Biochemist: The target is a bacterial nucleotidyltransferase: MNLNEIKRVLREHKSRLERKYHVGTLGIFGSYVRDEQVEDSDLDILVDFTAPIGLFEFIDLEEELSGLLCTRVDLVSRSALKPYIGKRILSEVQLV

The starting binder is an antibody Fv, numbered sequentially along each chain: VH: QVQLVQSGGGVVQPGRSLKLSCLASGYTFTDSIMNWVKQRPGRGLEWIGRINVKTGFIHYNQDFKDRFTISRDKSKNTLYLQMNSLRPEDTAVYYCARLLHEGLGDWGQGTLVTVSS VL: DIQMTQSPSTLSASVGDRVTITCKASENLQFGPSWYQQKPGKAPKLLIYGTSNLHTGVPSRFSGSGSGTDFTLTISSLQPDDFATYYCGQAGSRPMTFGQGTKVEVK

In silico complex, binder last:
């Protein structure tokens, strides 16, 4: 599944994810955005939430995204970004 | 009452395999995320990986991914750790544990695995 | 990987002492850490989850605090049952990681 197909699937499901998991924004970053992904690369997804969620819900969201996109998703909360690494991620992220 | 009862350990030669078991009771096994944790003698805790029992999704610590396999049998309420190509540094107590909130709330009693010639 | 660094490695204390153990994460945690107690020959036991929430059955003399990368476990008045090794751990980022442990021993 290429980057454009990934974006399409995410847009299709975004309203449901917003309701179920309090998702605010979704973005793709990392190797998939740089077209450097290899066969067993994780798909890096940046997420922001409109209300707090627990660890079980965060794990459920990550697994659901992995199922929808047919690849292992590495879900990263925007609130956990470091100052320098976060700036680089935010400069390359492609919002859905 | 939640119980995690472990079995399957022992003394083995390097290069051999073992399969550890963790029998769960006192809760709905399929509603859990189960973990394996390694503790070498006199050392700290090292996470091996976890499995969502309902879905079968597994995440591994990369240090173990090549030689260790997590699985479960939902009908037997049992979690497994298959350990292959065992090395002396795999000598440890191995724990199964259930994720509760942001931590591991229920633990098995531990299974000693000794790898020596 | 997120490294969890505990201090001190060993702590000598007497019954009745206030004991403080710190845990520093190498990165901000997505979810607050947990604290565990372990006695020789036994499995770890969950004390605190999500930084400050007391697990069921854990005495109220145990408390947790902190934010960002700096976290603390406090035992307000040490009891004989509290001599043990303590670990912090984080589960929010893969791999799950633990501190190296703090042994609380009789002074």
């Amino acid at each position: 599944m290429n980057l454009n197909e990934i974006k399409r699937v995410l847009r299709e499901h975004k309203s449901r994810l917003e309701r179920k998991y309090h998702v605010g924004t979704l973005g793709i970053f990392g190797s998939y955005v740089r077209d450097e992904q290899v066969e067993d690369s994780d798909l890096d997804i940046l997420v922001d939430f409109t209300a707090p969620i627990g660890l079980f819900e965060f794990i459920d969201l990550e697994e659901e995204l992995s199922g929808l996109l047919c690849t292992r998703v590495d879900l990263v909360s925007r609130s956990a970004l470091k100052p320098y690494i976060g700036k680089r991620i935010l400069s390359e992220v492609q919002l859905v | 009452q939640v119980q995690l009862v472990q079995s399957g350990g022992g003394v083995v030669q390097p290069g051999r395999s073992l399969k550890l078991s963790c029998l769960a009771s006192g809760y709905t096994f399929t509603d859990s995320i189960m973990n394996w944790v390694k503790q070498r003698p006199g050392r700290g805790l090292e996470w091996i990986g976890r499995i969502n029992v309902k879905t079968g999704f597994i995440h591994y610590n990369q240090d173990f991914k090549d030689r260790f396999t997590i699985s479960r049998d939902k009908s037997k309420n049992t979690l497994y750790l298959q350990m292959n190509s065992l090395r002396p540094e795999d000598t440890a107590v191995y724990y199964c544990a259930r994720l509760l909130h942001e931590g591991l709330g229920d633990w098995g009693q531990g299974t000693l695995v000794t790898v020596s010639s | 990987d997120i490294q969890m660094t505990q201090s001190p490695s060993t702590l000598s204390a007497s019954v009745g002492d206030r004991v403080t153990i710190t845990c520093k994460a190498s990165e901000n945690l997505q979810f607050g850490p947990s604290w565990y107690q372990q006695k020789p020959g036994k499995a770890p036991k969950l004390l605190i989850y999500g930084t400050s929430n007391l697990h069921t059955g854990v005495p109220s003399r145990f408390s947790g605090s902190g934010s960002g990368t700096d976290f603390t476990l406090t035992i307000s008045s040490l009891q004989p049952d509290d001599f043990a090794t303590y670990y912090c751990g984080q589960a929010g980022s893969r791999p799950m990681t633990f501190g190296q442990g703090t042994k609380v021993e009789v002074k």

How does it sit?

Structural biologist: Every structure and binding change here is computed, not measured. Heavy-chain I33, R50 and L99 and light-chain F31 cover the target's hydrophobic G54, L55, F56, F58 and I59, mostly on a helix. Heavy-chain N52 and T55 hydrogen-bond to target E63, with heavy-chain F57 alongside. Light-chain R94 forms a salt bridge with target E62, and light-chain Q30 hydrogen-bonds to the backbone of target S77.

Biochemist: Is binding worse or better with heavy-chain I33R/F57R?

Structural biologist: Worse, by prediction. R33 gains a salt bridge to target D60 but gives up isoleucine's contact with I59, while R57 keeps target E63 and loses S66. The added charge apparently does not repay the lost packing.

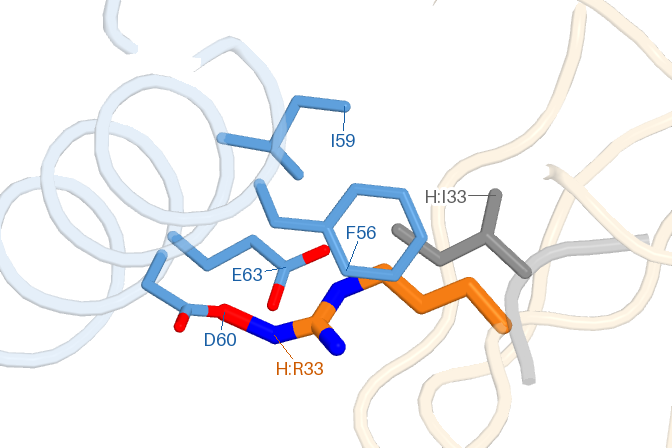
Heavy-chain I33R near target I59 and D60, with the old side chain gray, the new one orange and target residues blue. In every panel, a dashed line is a polar contact in that particular model; the text counts only contacts that most of the models share.

Biochemist: Does light-chain F31L/R94G undermine what the running best already does well?

Structural biologist: Yes, predicted binding is far worse. The variant removes both the ring lying against target G54, L55 and F58 and the salt bridge to E62. It cannot be placed reliably on the target, so new contacts are unknown.

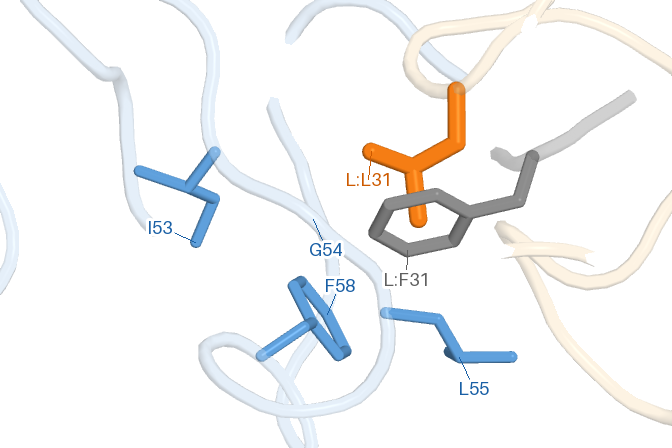
Light-chain F31L beside target G54, L55 and F58.

Biochemist: Would the heavy-chain R50K/F57S variant hurt the binder's grip?

Structural biologist: Yes, it is expected to weaken binding. K50 only grazes target I59, where arginine was well seated, and S57 loses target S66 and hardly reaches E63. Heavy-chain H59 picks up target R72, but the smaller side chains probably leave the helix less well covered.

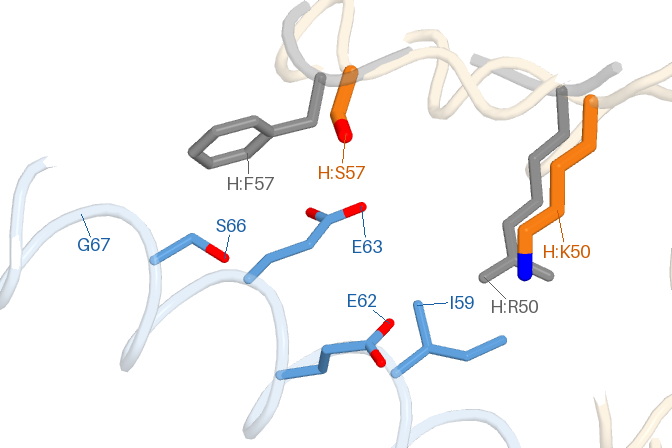
Heavy-chain F57S and R50K near target I59, E63 and S66.

Biochemist: How does heavy-chain H101Y with light-chain E27W change binding?

Structural biologist: It leaves predicted binding about as is, so neither is kept. Heavy-chain Y101, like the histidine, only skims target L55 and F56. Light-chain W27 rests against target K82 and I85, where glutamate just brushed K82, yet that extra contact brings no net gain in this pairing.

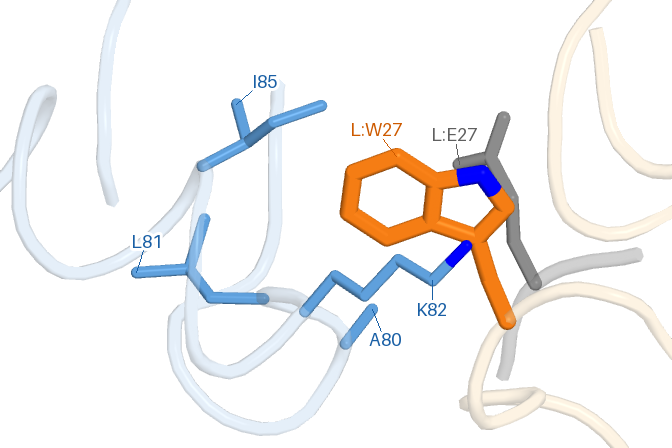
Light-chain E27W near target K82 and I85.

Biochemist: Is binding worse or better with heavy-chain L99V and light-chain E27P?

Structural biologist: Far worse, in the prediction. Heavy-chain V99 loses leucine's hold on target L55 and F56, plausibly because it is too short. Light-chain P27 meets target K82, and heavy-chain R50 gains a salt bridge to target E62, but these do not compensate. Proline may also constrain its loop unhelpfully.

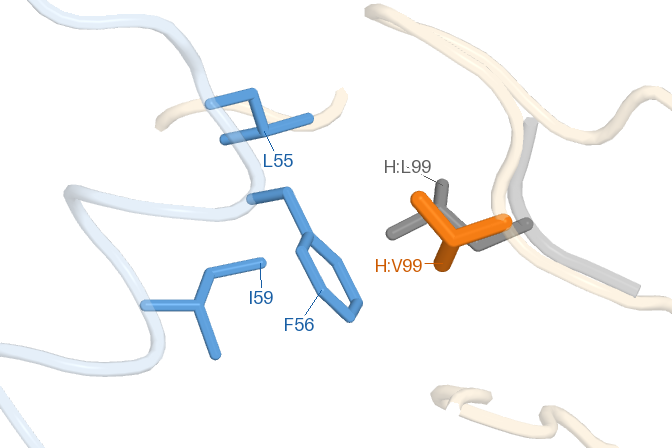
Heavy-chain L99V facing target L55, F56 and I59.

Biochemist: Does heavy-chain H101V/E102V undermine the running best?

Structural biologist: Yes, modelled binding falls. V101 stays marginal to target L55 and F56, while V102 makes fuller contact with L55 than glutamate did. Heavy-chain R50 gains a salt bridge to target E62, but light-chain Q30 loses its hydrogen bond to target S77. These mixed shifts leave the cause unclear.

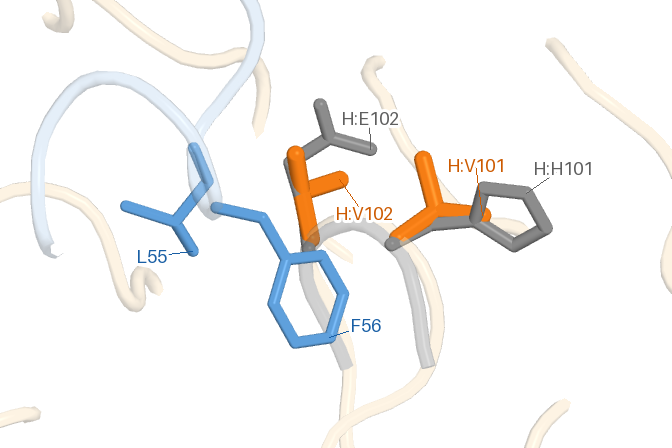
Heavy-chain H101V and E102V near target L55 and F56.

Biochemist: Would the light-chain E27W/Q30F variant hurt the grip?

Structural biologist: No, it is predicted to improve it, and it becomes the running best. F30 trades a backbone hydrogen bond and contact with target A80 for a place against F49, I53, F58 and S77, a largely nonpolar patch suited to a ring. W27 again meets target K82 and I85, and heavy-chain H59 hydrogen-bonds to target R72. Since E27W gave no gain in its earlier pairing, F30 is the likelier contributor, though it is not tested alone.

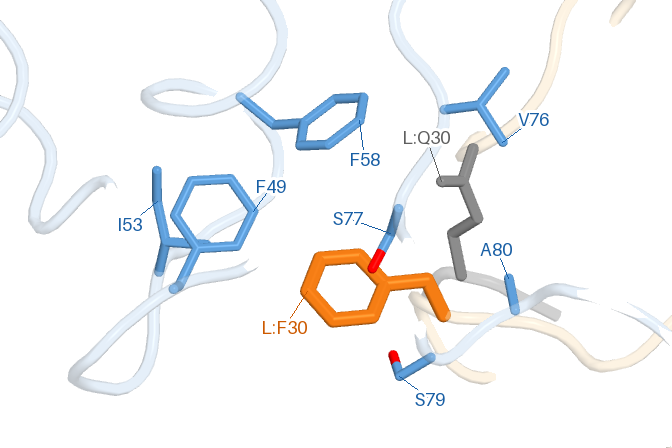
Light-chain Q30F among target F49, I53, F58 and S77.

Biochemist: What does light-chain F30L/F31Y/R94Q do to binding?

Structural biologist: It erodes predicted binding. L30 keeps target F58 and S77 but loses F49 and I53. Y31 preserves the ring's contacts and adds hydrogen bonds to the backbone of target I53 and G54. Q94 has only a hydrogen bond to target E62, where arginine in the running best pairs with both E62 and D74. The losses seem to outweigh anything tyrosine adds.

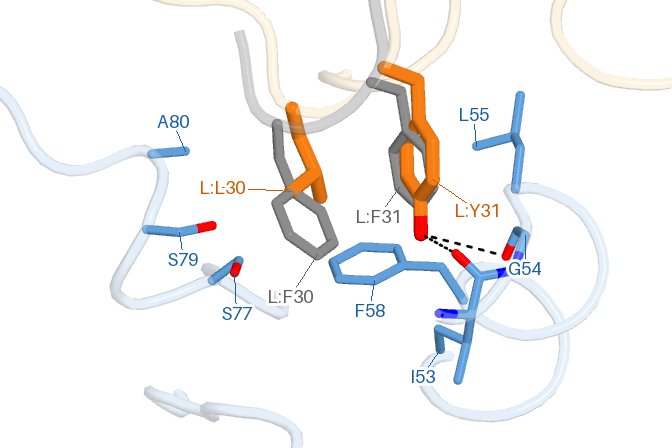
Light-chain F31Y and F30L near target I53, G54, L55 and F58.

Biochemist: Is binding worse or better with heavy-chain F57I and light-chain G92K?

Structural biologist: Far worse, as computed, with no trustworthy structure for the complex. Heavy-chain 57 loses the ring that lay against target E63 and S66. Light-chain G92 sits just at the edge of target L55 and F58, where a long, charged lysine may not fit. Either change could be responsible.

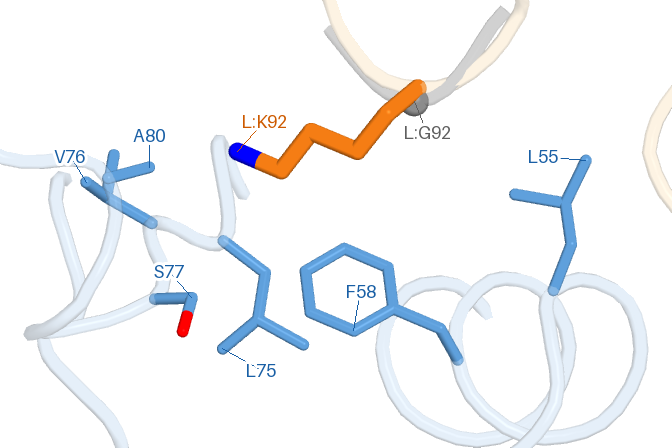
Light-chain G92K near target L55, F58 and S77.

Biochemist: Does heavy-chain F57H with light-chain R94Y undermine the running best?

Structural biologist: Yes, the predicted loss is large. Heavy-chain H57 adds a hydrogen bond to target E63 but loses S66. Light-chain Y94 gives up the salt bridges to target E62 and D74 and only brushes I59 and E62. Those acidic residues probably need a positive partner.

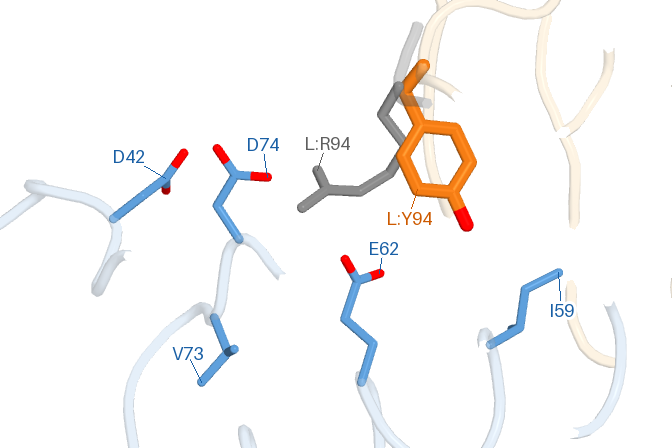
Light-chain R94Y near target I59, E62 and D74.

Biochemist: Would heavy-chain N52K/F57Y with light-chain F30M hurt the grip?

Structural biologist: No, predicted binding improves, and all three changes enter the running best. Heavy-chain K52 replaces a hydrogen bond to target E63 with salt bridges to D60 and E63. Heavy-chain Y57 lies along target I59, E62 and E63 and hydrogen-bonds to E62, which heavy-chain H59 now does too. Light-chain M30 retains target F49, F58 and S77, though not I53. Light-chain W27 shifts from target I85 to P83, and its neighbors S26 and N28 lose contacts. Better pairing with the acidic helix face is a plausible explanation, but no change is isolated.

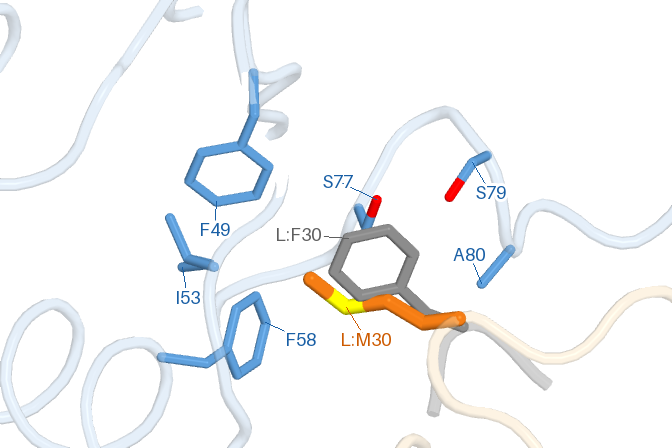
Light-chain F30M among target F49, I53, F58 and S77.

Biochemist: How does heavy-chain K52R/E102I change binding?

Structural biologist: It sharply erodes predicted binding. R52 keeps the salt bridges to target D60 and E63, and I102 settles against target L55, which glutamate only skimmed. However, heavy-chain T55 loses target E63, and heavy-chain Y57 loses target I59 while gaining R72. The bulkier arginine may unsettle its neighbors, although E102 was also replaced in an earlier losing variant.

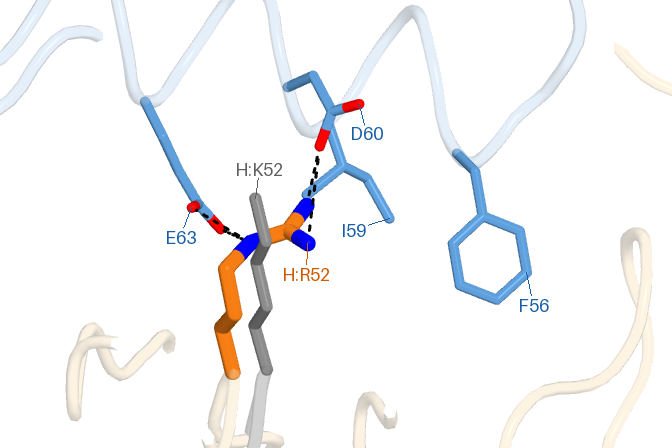
Heavy-chain K52R facing target D60 and E63.

Biochemist: Is binding worse or better with heavy-chain K52N and light-chain W27E/M30R?

Structural biologist: The prediction is far worse. Heavy-chain N52 swaps its salt bridges for a hydrogen bond to target E63, and heavy-chain T55 and Y57 again lose target E63 and I59, respectively. Light-chain E27 forms a salt bridge with target K82 but loses P83. Light-chain R30 leaves target F49, F58 and S77 and merely grazes A80, consistent with a charge avoiding a greasy patch.

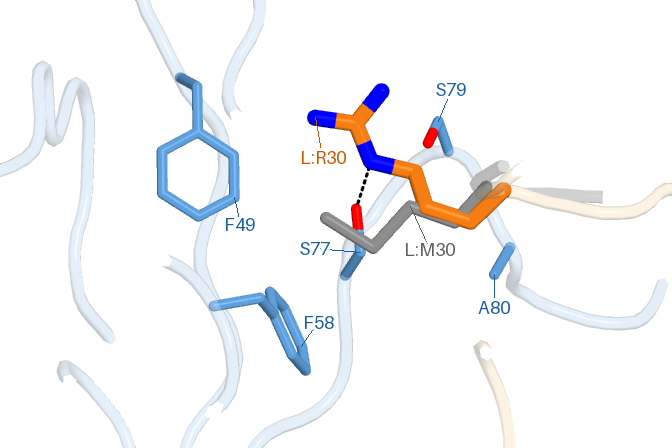
Light-chain M30R near target F49, F58 and A80.

Biochemist: Does heavy-chain L99I with light-chain N28S undermine the running best?

Structural biologist: No, it roughly keeps pace in the prediction, and is not adopted. Heavy-chain I99 covers target L55 and F56 as leucine does, suggesting that a similarly sized side chain serves. Light-chain 28 stays peripheral to target S79 and A80 either way.

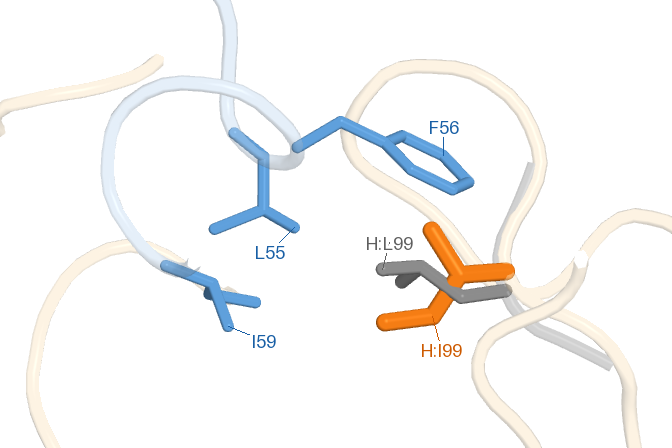
Heavy-chain L99I facing target L55 and F56.

Biochemist: Would heavy-chain L99H with light-chain S93T hurt the grip?

Structural biologist: No, it is expected to improve it, and both join the running best. Heavy-chain H99 meets the same target L55 and F56, perhaps presenting its flat ring favorably. Light-chain T93 just reaches target A80, where serine had no consistent contact. Such small differences do not clearly explain the gain.

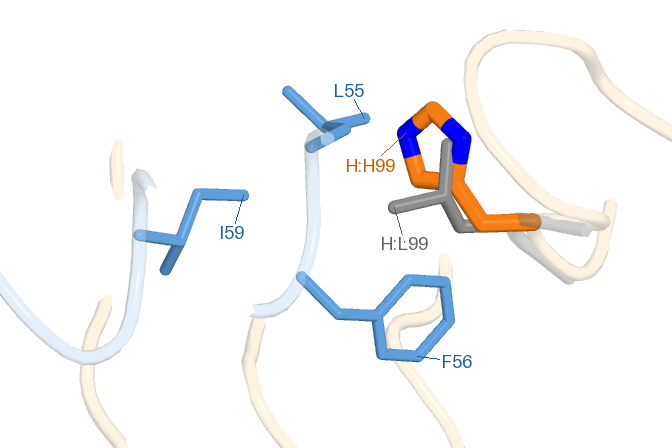
Heavy-chain L99H facing target L55 and F56.

Biochemist: What does heavy-chain I33F/T55K with light-chain M30L do to binding?

Structural biologist: It erodes computed binding. Heavy-chain F33 contacts target F56 and I59, just as isoleucine does. Heavy-chain K55 loses threonine's hydrogen bond and close fit to target E63, despite its complementary charge. Light-chain L30 again misses target F49. Those two losses are the likely costs.

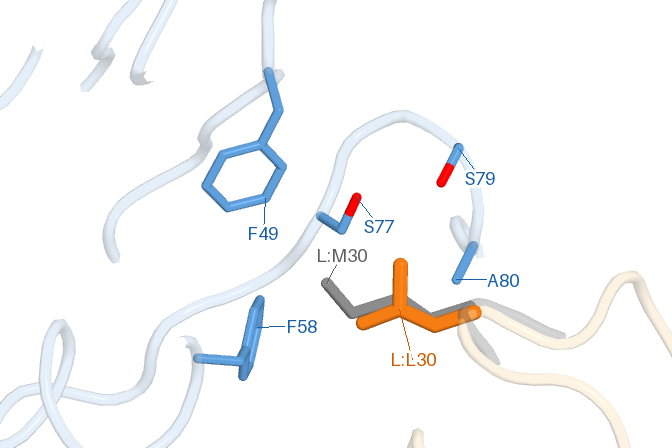
Light-chain M30L near target F49, F58 and S77.

Biochemist: Which design comes out best overall?

Structural biologist: The one carrying heavy-chain N52K/F57Y/L99H and light-chain E27W/Q30M/S93T. Its predicted binding is far better than the start's, and its interface is modelled with confidence.

Its sequence is: VH: QVQLVQSGGGVVQPGRSLKLSCLASGYTFTDSIMNWVKQRPGRGLEWIGRIKVKTGYIHYNQDFKDRFTISRDKSKNTLYLQMNSLRPEDTAVYYCARHLHEGLGDWGQGTLVTVSS VL: DIQMTQSPSTLSASVGDRVTITCKASWNLMFGPSWYQQKPGKAPKLLIYGTSNLHTGVPSRFSGSGSGTDFTLTISSLQPDDFATYYCGQAGTRPMTFGQGTKVEVK

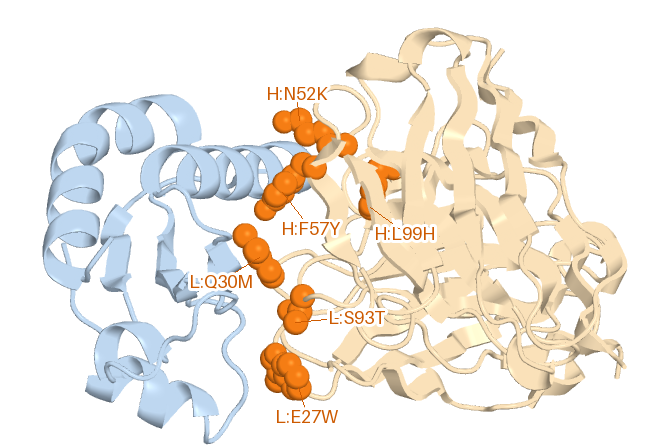
The final complex, with the target pale blue, the binder pale orange and side chains that differ from the start as orange spheres.

Biochemist: So what does this target want from a binder?

Structural biologist: The predictions favor covering its hydrophobic surface while pairing with the acidic residues beside it, although the changes came in groups, so single-position preferences are inferences.

For the hydrophobic surface, they favor methionine or phenylalanine at light-chain 30, reaching target F49 and F58, and phenylalanine at light-chain 31 over target G54, L55 and F58. Heavy-chain 99 needs enough bulk to meet target L55 and F56: histidine is in the best design, and leucine and isoleucine also reach. Heavy-chain I33 and R50 cover target I59, while light-chain W27 lies along the target's A80 to P83 loop.

For the acidic side, they favor heavy-chain K52 between target D60 and E63, heavy-chain T55 bonding to E63, heavy-chain Y57 and H59 bonding to E62, and light-chain R94 bridging E62 and D74.

They argue against leucine or arginine at light-chain 30, valine at heavy-chain 99, removing light-chain R94, and replacing heavy-chain E102 with a hydrophobic residue. Nor is positive charge enough: variants with arginine at heavy-chain 33, 52 or 57, or lysine at heavy-chain 55, all fare worse. Charge seems to pay only where the surrounding packing and hydrogen bonds survive.